The target was a treble clef zinc finger domain-containing protein from Bacillus pseudomycoides.

Target sequence: MKKSFYDWCIENNKEHFLAEWDHEQNEDLEIKEIGYGSNKNAWWIGRCNHQWISTIKNRVRGNGCPICYEANGRKIAQILFYEMKIISQSKSLFY

Starting nanobody binder, numbered sequentially along the chain: QVQLQESGGGSVQAGGSLRLSCVASGSISSILLMDWYRQAPGKQRELVAGINIRGNTDYGDFVKGRFTISRDNAKNTVYLQMDSLKPEDTAVYYCAAVAETDSGTVYYYWGHGTQVTVSS

This is the structural model for those sequences.
């Protein structure tokens, strides 16, 4: 059986990838059953409070938030708690 | 819902020690990762230490062996033993966790922070 995305994250110390899973938008996907190499798209919500869509495989490869150009890992965290203000001002981030 | 509560902060002279605790409570199935972050005035929040459900630990480069993270899974508690404290360690220390709730959602949670002040 192919290793699930959930199990892969635990085994590879990528627990923060699991916290980025958008459970509401991904209702039809099973985080504990979908394979870590899957080409299916999933919705992600980063600690930056940006949402994006990307395949499971791409997240596993280290491709994170396309808006923030963020480095791999959790050594420096910037937590955006005022998401609505930042999202409304982020028109330039999408263009 | 998961809540994190820090304790053990305070003032200490340089060279001293403090032990921080963080307790997670709420509808928790498992805690996959527990982290300590710190933030000094005018600086970005930075990782101090983390420990995952498998016992794997990670430390910020500035720690240089002075701090030790540990967890007690039965109590949903993480500890940070801070030795050889320096004035540069003065900051608010935040507990954070990746936790799975009883409903199966996995999310990142933050505590409210505890002040650590190290005087020369």
């Amino acid at each position: 059986m192919k290793k699930s995305f959930y199990d892969w994250c635990i085994e590879n110390n990528k627990e923060h990838f699991l916290a980025e899973w958008d459970h509401e938008q991904n209702e039809d996907l099973e985080i504990k059953e979908i394979g870590y190499g899957s080409n299916k798209n999933a919705w992600w919500i980063g600690r930056c409070n940006h949402q994006w869509i990307s395949t499971i495989k791409n997240r596993v490869r280290g491709n994170g938030c396309p808006i923030c150009y963020e480095a791999n890992g959790r050594k420096i965290a910037q937590i955006l708690f005022y998401e609505m203000k930042i999202i409304s001002q982020s028109k330039s981030l999408f263009y | 819902q998961v809540q994190l509560q820090e304790s053990g902060g305070g003032s200490v002279q340089a060279g001293g020690s403090l032990r921080l605790s963080c307790v997670a409570s709420g509808s928790i199935s498992s805690i996959l990762l527990m982290d300590w972050y710190r933030q000094a005035p005018g600086k970005q929040r930075e990782l101090v230490a983390g420990i995952n459900i498998r016992g794997n630990t990670d430390y910020g480069d500035f720690v240089k062996g002075r701090f030790t993270i540990s967890r007690d899974n039965a109590k949903n508690t993480v500890y940070l033993q801070m030795d050889s404290l320096k004035p540069e360690d003065t900051a608010v220390y935040y507990c954070a966790a990746v936790a799975e709730t009883d409903s199966g959602t996995v999310y990142y949670y933050w505590g409210h922070g505890t002040q650590v002040t190290v005087s020369s």

All structures and binding outcomes here came from computed predictions of the interface, and none was measured.

## Candidate 1

For Leu33Met, the model expected binding to fall. The binder's Leu33, in CDR1, had rested against Glu15 on a target helix, and methionine kept that contact. The pose shifted, bringing binder Val106 against target Ala19. The contacts did not explain the loss, though a flexible methionine may have fitted less snugly than branched leucine. Leu33 stayed.

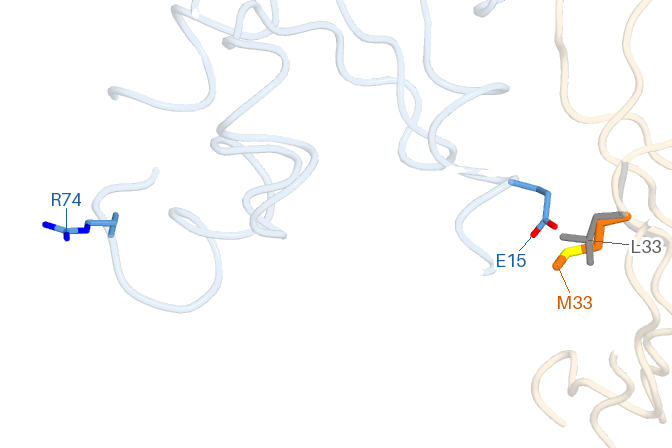
Leu33Met with target Glu15 and Arg74, showing the old side chain in gray, the new one in orange and the target's residues in blue. Each close-up shows one of several predicted models, with close polar atoms joined by dashes; some don't hold up in repeat predictions, and the text doesn't count them.

## Candidate 2

Judged against the best design so far, Tyr108Leu conferred improved predicted binding. In CDR3, Tyr108 had touched target Ala19 and Arg47 and hydrogen-bonded to Arg47. Leucine gave up that bond and Ala19, but lay against His16 and Arg47.

As the pose shifted, binder Leu33 and Val98 also reached His16. Binder Arg54 gained a hydrogen bond to target Asn13, while binder Asn56 lost its contact there. The smaller side chain may have let the binder settle around His16, outweighing the lost bond. Leu108 was carried forward.

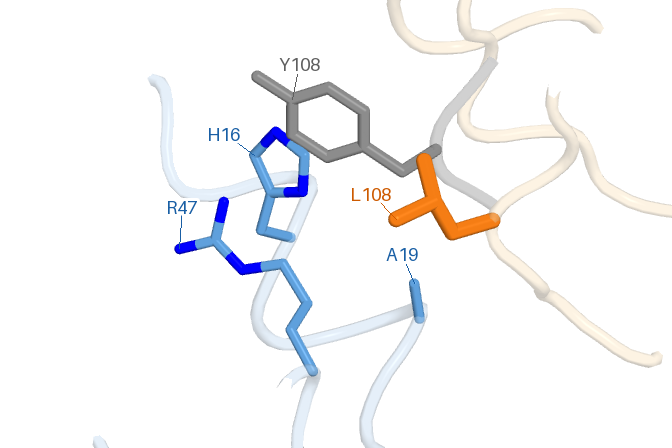
Tyr108Leu with target His16, Ala19 and Arg47.

## Candidate 3

Against the target, the Asn52Ser/Val98Ile/Tyr109Lys form was predicted to perform far worse than the best design so far. The binder's Asn52, in CDR2, had hydrogen-bonded to target Asn13 and Glu15. In CDR3, Val98 had sat against Glu15, His16 and Ala19, while Tyr109 had made no consistent contact.

The model could not place this variant reliably, so its new contacts were unknown. Serine may have been too short for the hydrogen bonds, or isoleucine too large for its space, but no single replacement could be blamed. All three were dropped.

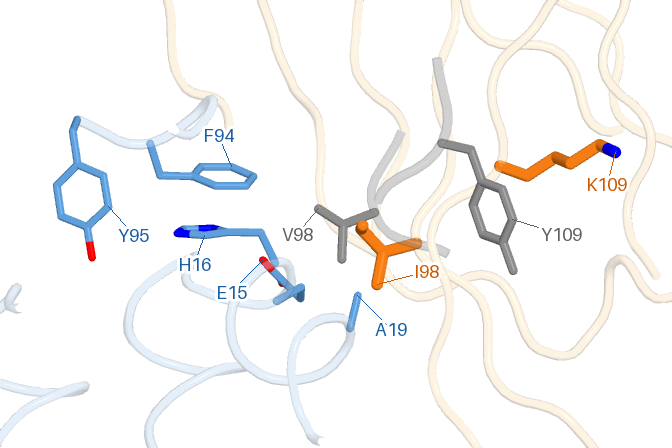
Val98Ile and Tyr109Lys with target residues including Glu15, His16 and Ala19.

## Candidate 4

The predicted effect of Ser30Tyr/Thr105Arg/Tyr107His on affinity was beneficial. In CDR1, Tyr30 only grazed target Tyr6, as serine had. In CDR3, Arg105 leaned on target His23, as threonine had, and His107 brushed Ala19 and His23, where tyrosine had brushed only Ala19.

These small differences did not explain the gain. Arginine's positive charge might have suited the target loop carrying Glu24 and Glu27, but no salt bridge appeared, and the credit could not be divided. All three replacements were carried forward.

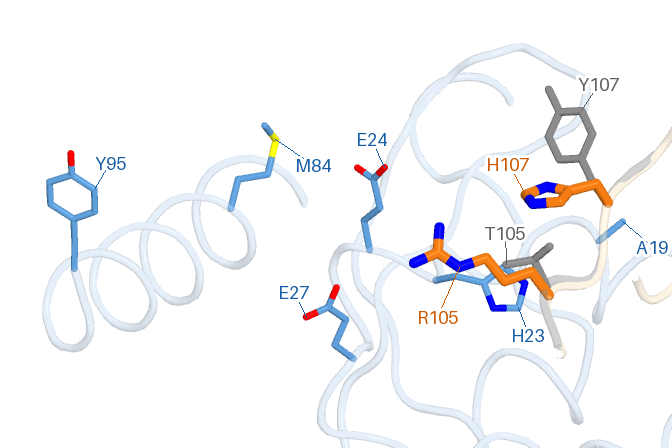
Thr105Arg and Tyr107His with target residues including Ala19, His23, Glu24 and Glu27.

## Candidate 5

Honestly, the Arg54Met mutant looked like a step backward in the prediction. The binder's Arg54, in CDR2, had lain along target Ile10 and Glu11, hydrogen-bonding to their backbone and to Asn13. Methionine preserved the contact with Ile10 and Glu11 but made none of those bonds. This suggested that arginine's polar tip mattered as well as its long stem, probably by donating hydrogen bonds to exposed carbonyls near the helix end. Arg54 was retained.

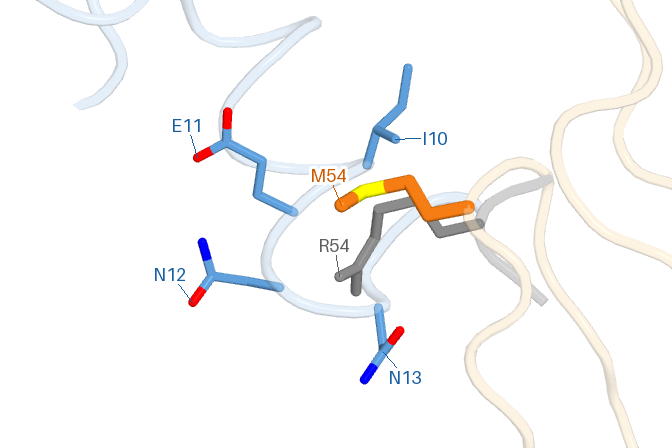
Arg54Met with target Ile10, Glu11, Asn12 and Asn13.

## Candidate 6

For Leu32Ile, the model expected binding to fall sharply. This CDR1 residue touched target Glu15 both before and after, so the contacts did not account for the loss. Isoleucine has the same size as leucine but branches closer to the backbone, which may have disturbed the loop or its fit against the target helix. Leu32 stayed.

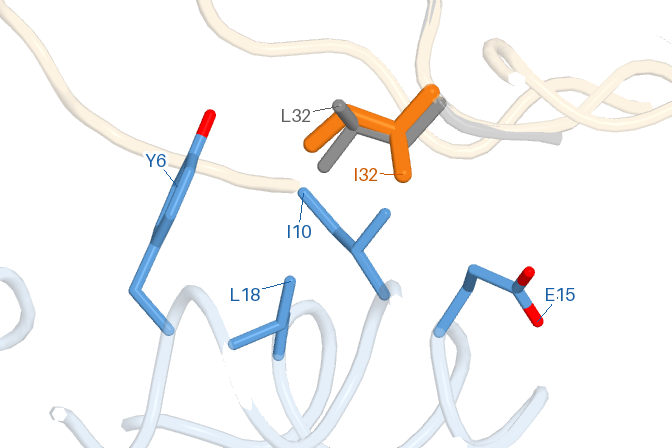
Leu32Ile with target Tyr6, Ile10, Glu15 and Leu18.

## Candidate 7

Judged against the best design so far, Val106Ala conferred greatly diminished predicted binding. The binder's Val106, in CDR3, had pressed against target Leu18 and made a backbone hydrogen bond to His23. Alanine kept both interactions, although the pose shifted. Its lone methyl group probably covered Leu18 less fully, a difference that the mere presence of a contact would not reveal. The replacement was dropped.

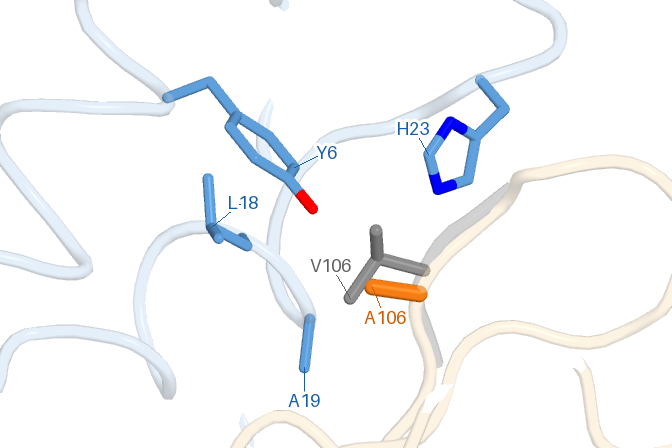
Val106Ala with target Tyr6, Leu18, Ala19 and His23.

## Candidate 8

Against the target, the Leu33Arg form was predicted to perform on a par with the best design so far. Binder Leu33 had touched target Glu15 and His16. Arginine lost His16 but stayed against Glu15 and formed a salt bridge with it, while binder Asn52 also came to rest against Glu15. The charge pair may have just repaid the lost contact and the cost of removing water from charged groups. With no predicted gain, Leu33 remained.

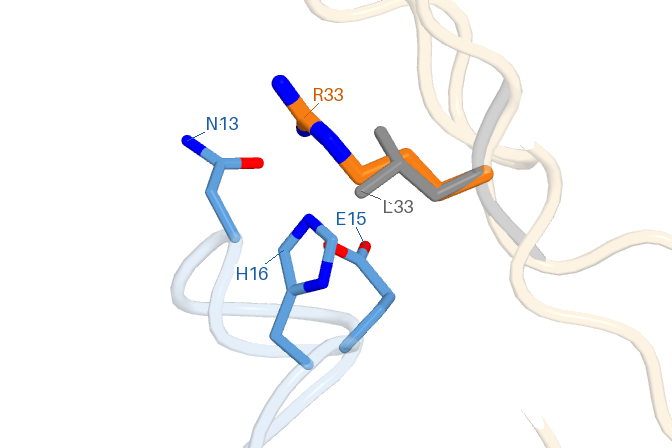
Leu33Arg with target Asn13, Glu15 and His16, with the old binder laid onto the new pose.

## Candidate 9

The predicted effect of Val106Pro on affinity was strongly detrimental. Like valine, proline in this CDR3 position met target Leu18 and kept a backbone hydrogen bond to His23, and it also reached Tyr6. Elsewhere, binder Asn52 gained contact with Glu15, and binder Val98 lost His16.

Proline's ring restricts the backbone and may have strained the loop. Taken with alanine, the result suggested that valine's particular shape mattered beyond simply touching Leu18. Val106 was kept.

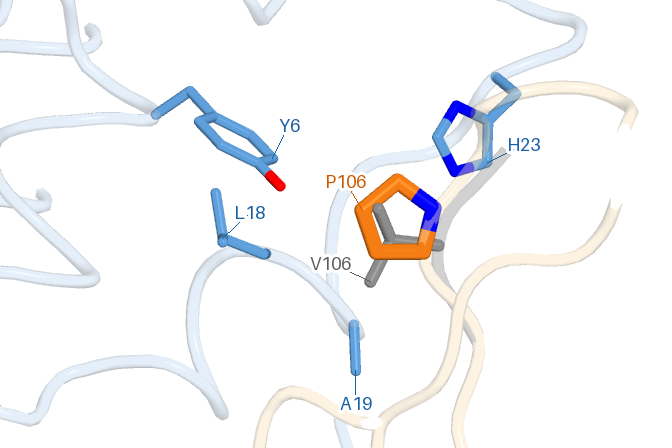
Val106Pro with target Tyr6, Leu18, Ala19 and His23.

## Candidate 10

Honestly, the Leu32Ile/Leu33Phe/Arg105Gly mutant looked like a large step backward in the model. Binder Leu32 had touched target Glu15, Leu33 had touched Glu15 and His16, and Arg105 had rested on His23. No dependable pose emerged to show what became of these contacts. Leu32Ile had already caused a large predicted loss alone, so this candidate said little about the bulkier Phe33 or the removal of the Arg105 side chain. None was kept.

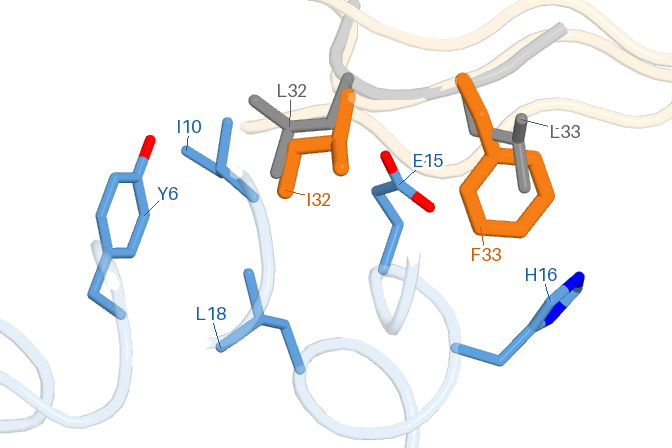
Leu32Ile and Leu33Phe, laid onto the earlier design's pose, with target residues including Ile10, Glu15 and His16.

## Candidate 11

For Leu32Ile/Leu33His/Val106Gln, the model expected binding to fall steeply. The binder's two leucines had covered the target around Glu15 and His16, and Val106 had met Leu18 and His23. The variant's placement was too uncertain to read new contacts. Polar glutamine may have been a poor partner for Leu18, but Leu32Ile was again present and could have accounted for the loss. The set was discarded.

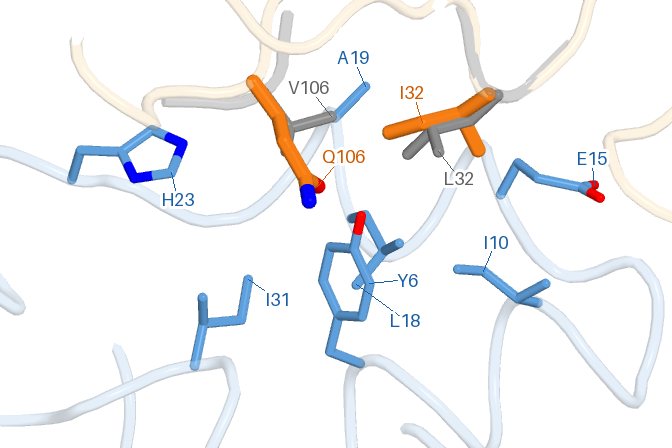
Val106Gln and Leu32Ile, laid onto the earlier design's pose, with target residues including Glu15, Leu18 and His23.

## Candidate 12

Judged against the best design so far, Val98Tyr conferred much weaker predicted binding. In CDR3, valine had fitted against target Glu15, His16 and Ala19. Tyrosine instead reached Leu18, Ala19 and His23, hydrogen-bonding to His23, and the pose shifted.

Binder Asp35 gained a salt bridge to target Arg47, binder Leu47 also met Arg47, and Asn52 came against Glu15. However, binder Leu32 lost Glu15, Arg54 no longer lay against Glu11, and Arg105 lost His23. The large ring probably pushed the binder out of a better fit, which the new bonds could not make up for. Val98 stayed.

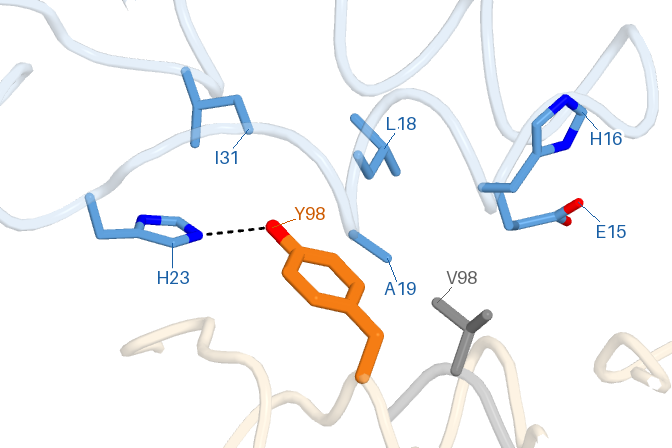
Val98Tyr with target residues including Glu15, His16, Leu18, Ala19 and His23.

## Candidate 13

Against the target, the Leu33Gly form was predicted to perform worse than the best design so far. Glycine made no lasting contact where leucine had touched target Glu15 and His16. Binder Asn52, Asn56 and Val106 picked up contacts with Glu15, Asn13 and Ala19, respectively, but these apparently did not compensate. Position 33 seemed to need a side chain against the helix, although methionine had shown that not every one would serve. Leu33 was retained.

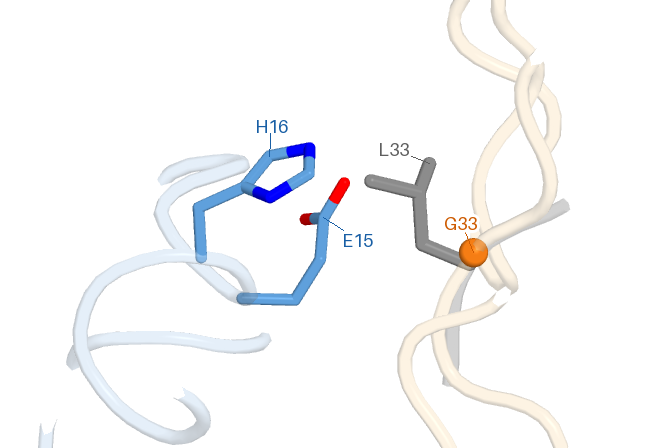
Leu33Gly with target Glu15 and His16.

## Candidate 14

The predicted effect of Asp35Glu on affinity was beneficial. The binder's Asp35, in CDR1, had only just reached target His16. Glutamate, longer by one methylene group, lay against His16 and hydrogen-bonded to it. Binder Tyr37, in the framework, regained its hydrogen bond to target Arg47, and Leu108 renewed its contact with His16. Since the charge was unchanged, the benefit probably came from the extra reach to the histidine ring. Glu35 was carried forward.

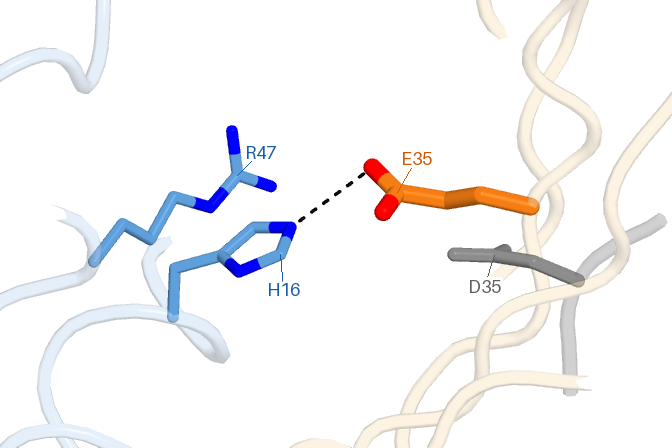
Asp35Glu with target His16 and Arg47.

## Candidate 15

Honestly, the Arg105Gly mutant looked like a step backward in the prediction. In CDR3, arginine had rested on target His23, which glycine scarcely reached. Binder Leu32 also lost a contact with target Ile10. Removing the side chain probably cost contact area and may have loosened the loop. This supported having a side chain at 105, without showing that arginine was better than the original threonine. Arg105 stayed.

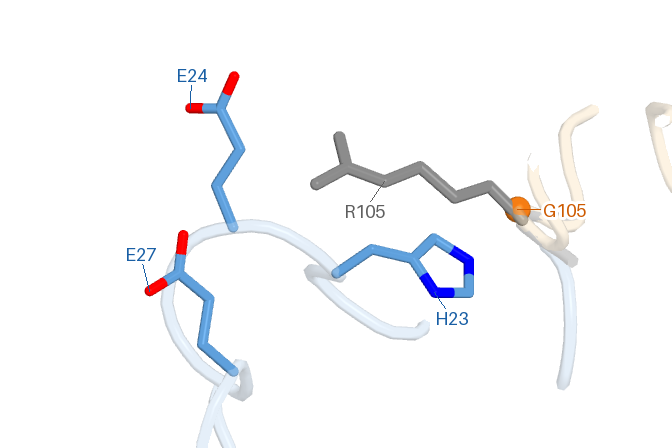
Arg105Gly with target His23, Glu24 and Glu27.

## Candidate 16

For Leu32Val, the model expected binding to fall sharply. Binder Leu32 had touched target Ile10 and Glu15, and valine touched both plus Tyr6, in a shifted pose. Binder Arg45 gained a backbone hydrogen bond to target Asn49, binder Leu47 met target Arg47, and Arg54 formed a salt bridge with Glu15. Meanwhile, binder Glu35 lost His16 entirely, and Tyr37 lost its bond to Arg47.

Valine and isoleucine both branch at the beta carbon, so their large predicted losses suggested that this shape suited position 32 poorly. Leu32 was kept.

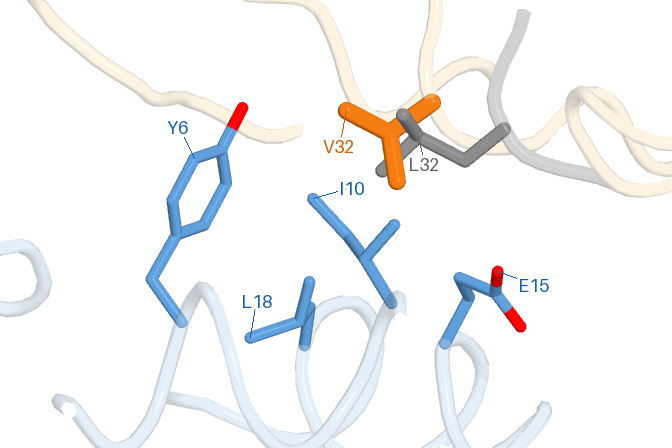
Leu32Val with target Tyr6, Ile10, Glu15 and Leu18.

## Candidate 17

Judged against the best design so far, Asn52Val conferred greatly diminished predicted binding. In CDR2, asparagine had hydrogen-bonded to target Asn13 and Glu15 and lain against Glu15. With valine, the model found no trustworthy arrangement of the complex. Valine's side chain cannot make hydrogen bonds, so the loss of these polar links was a likely cause. The earlier serine variant was consistent with this, though it carried other replacements. Asn52 remained.

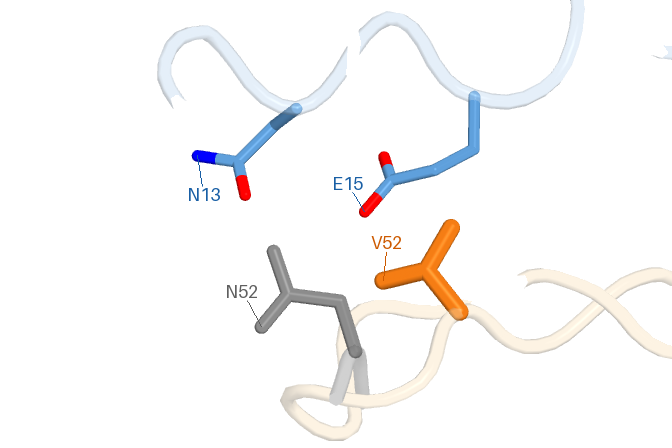
Asn52Val with target Asn13 and Glu15.

## What the predictions favored

The best design overall was candidate 14, carrying Ser30Tyr/Asp35Glu/Thr105Arg/Tyr107His/Tyr108Leu. Its predicted binding was far better than that of the starting nanobody, and its interface was modelled with confidence.

Final sequence: QVQLQESGGGSVQAGGSLRLSCVASGSISYILLMEWYRQAPGKQRELVAGINIRGNTDYGDFVKGRFTISRDNAKNTVYLQMDSLKPEDTAVYYCAAVAETDSGRVHLYWGHGTQVTVSS

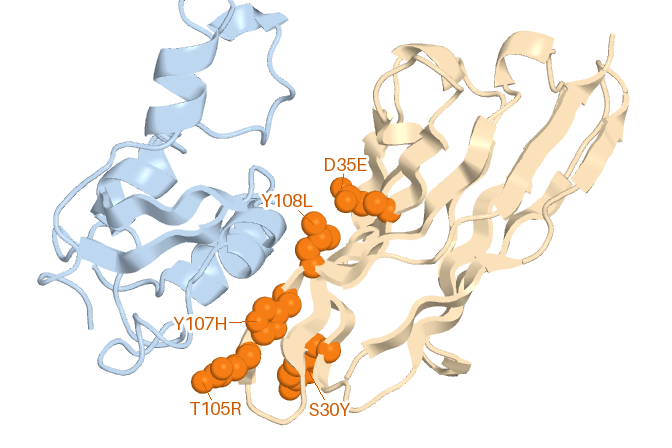
The whole final complex, with the target in pale blue, the binder in pale orange and the side chains that differ from the start as orange spheres.

The predictions favored closely fitting aliphatic side chains along the target's helical surface: binder Leu32 against Ile10 and Glu15, Leu33 against Glu15 and His16, Val98 against Glu15, His16 and Ala19, Val106 against Leu18, and Leu108 against His16 and Arg47. Arginine was an even trade at 33.

Around these, they favored polar groups with enough reach: binder Glu35 for target His16, Asn52 for Asn13 and Glu15, and Arg54 for the backbone at Glu11. A side chain at 105 was preferred over glycine beside His23, while Tyr30 and His107 were never tested alone. Binder Tyr37 bonded to target Arg47, and Glu100 to Tyr6 and Lys32, but neither position was varied.

The predictions argued against beta-branched residues at 32, methionine or glycine at 33, a large ring at 98, alanine or proline at 106, and nonpolar replacements at 52 and 54. A new salt bridge or hydrogen bond was no guarantee of better predicted binding, particularly when it came at the expense of the fit around the target's Glu15 and His16.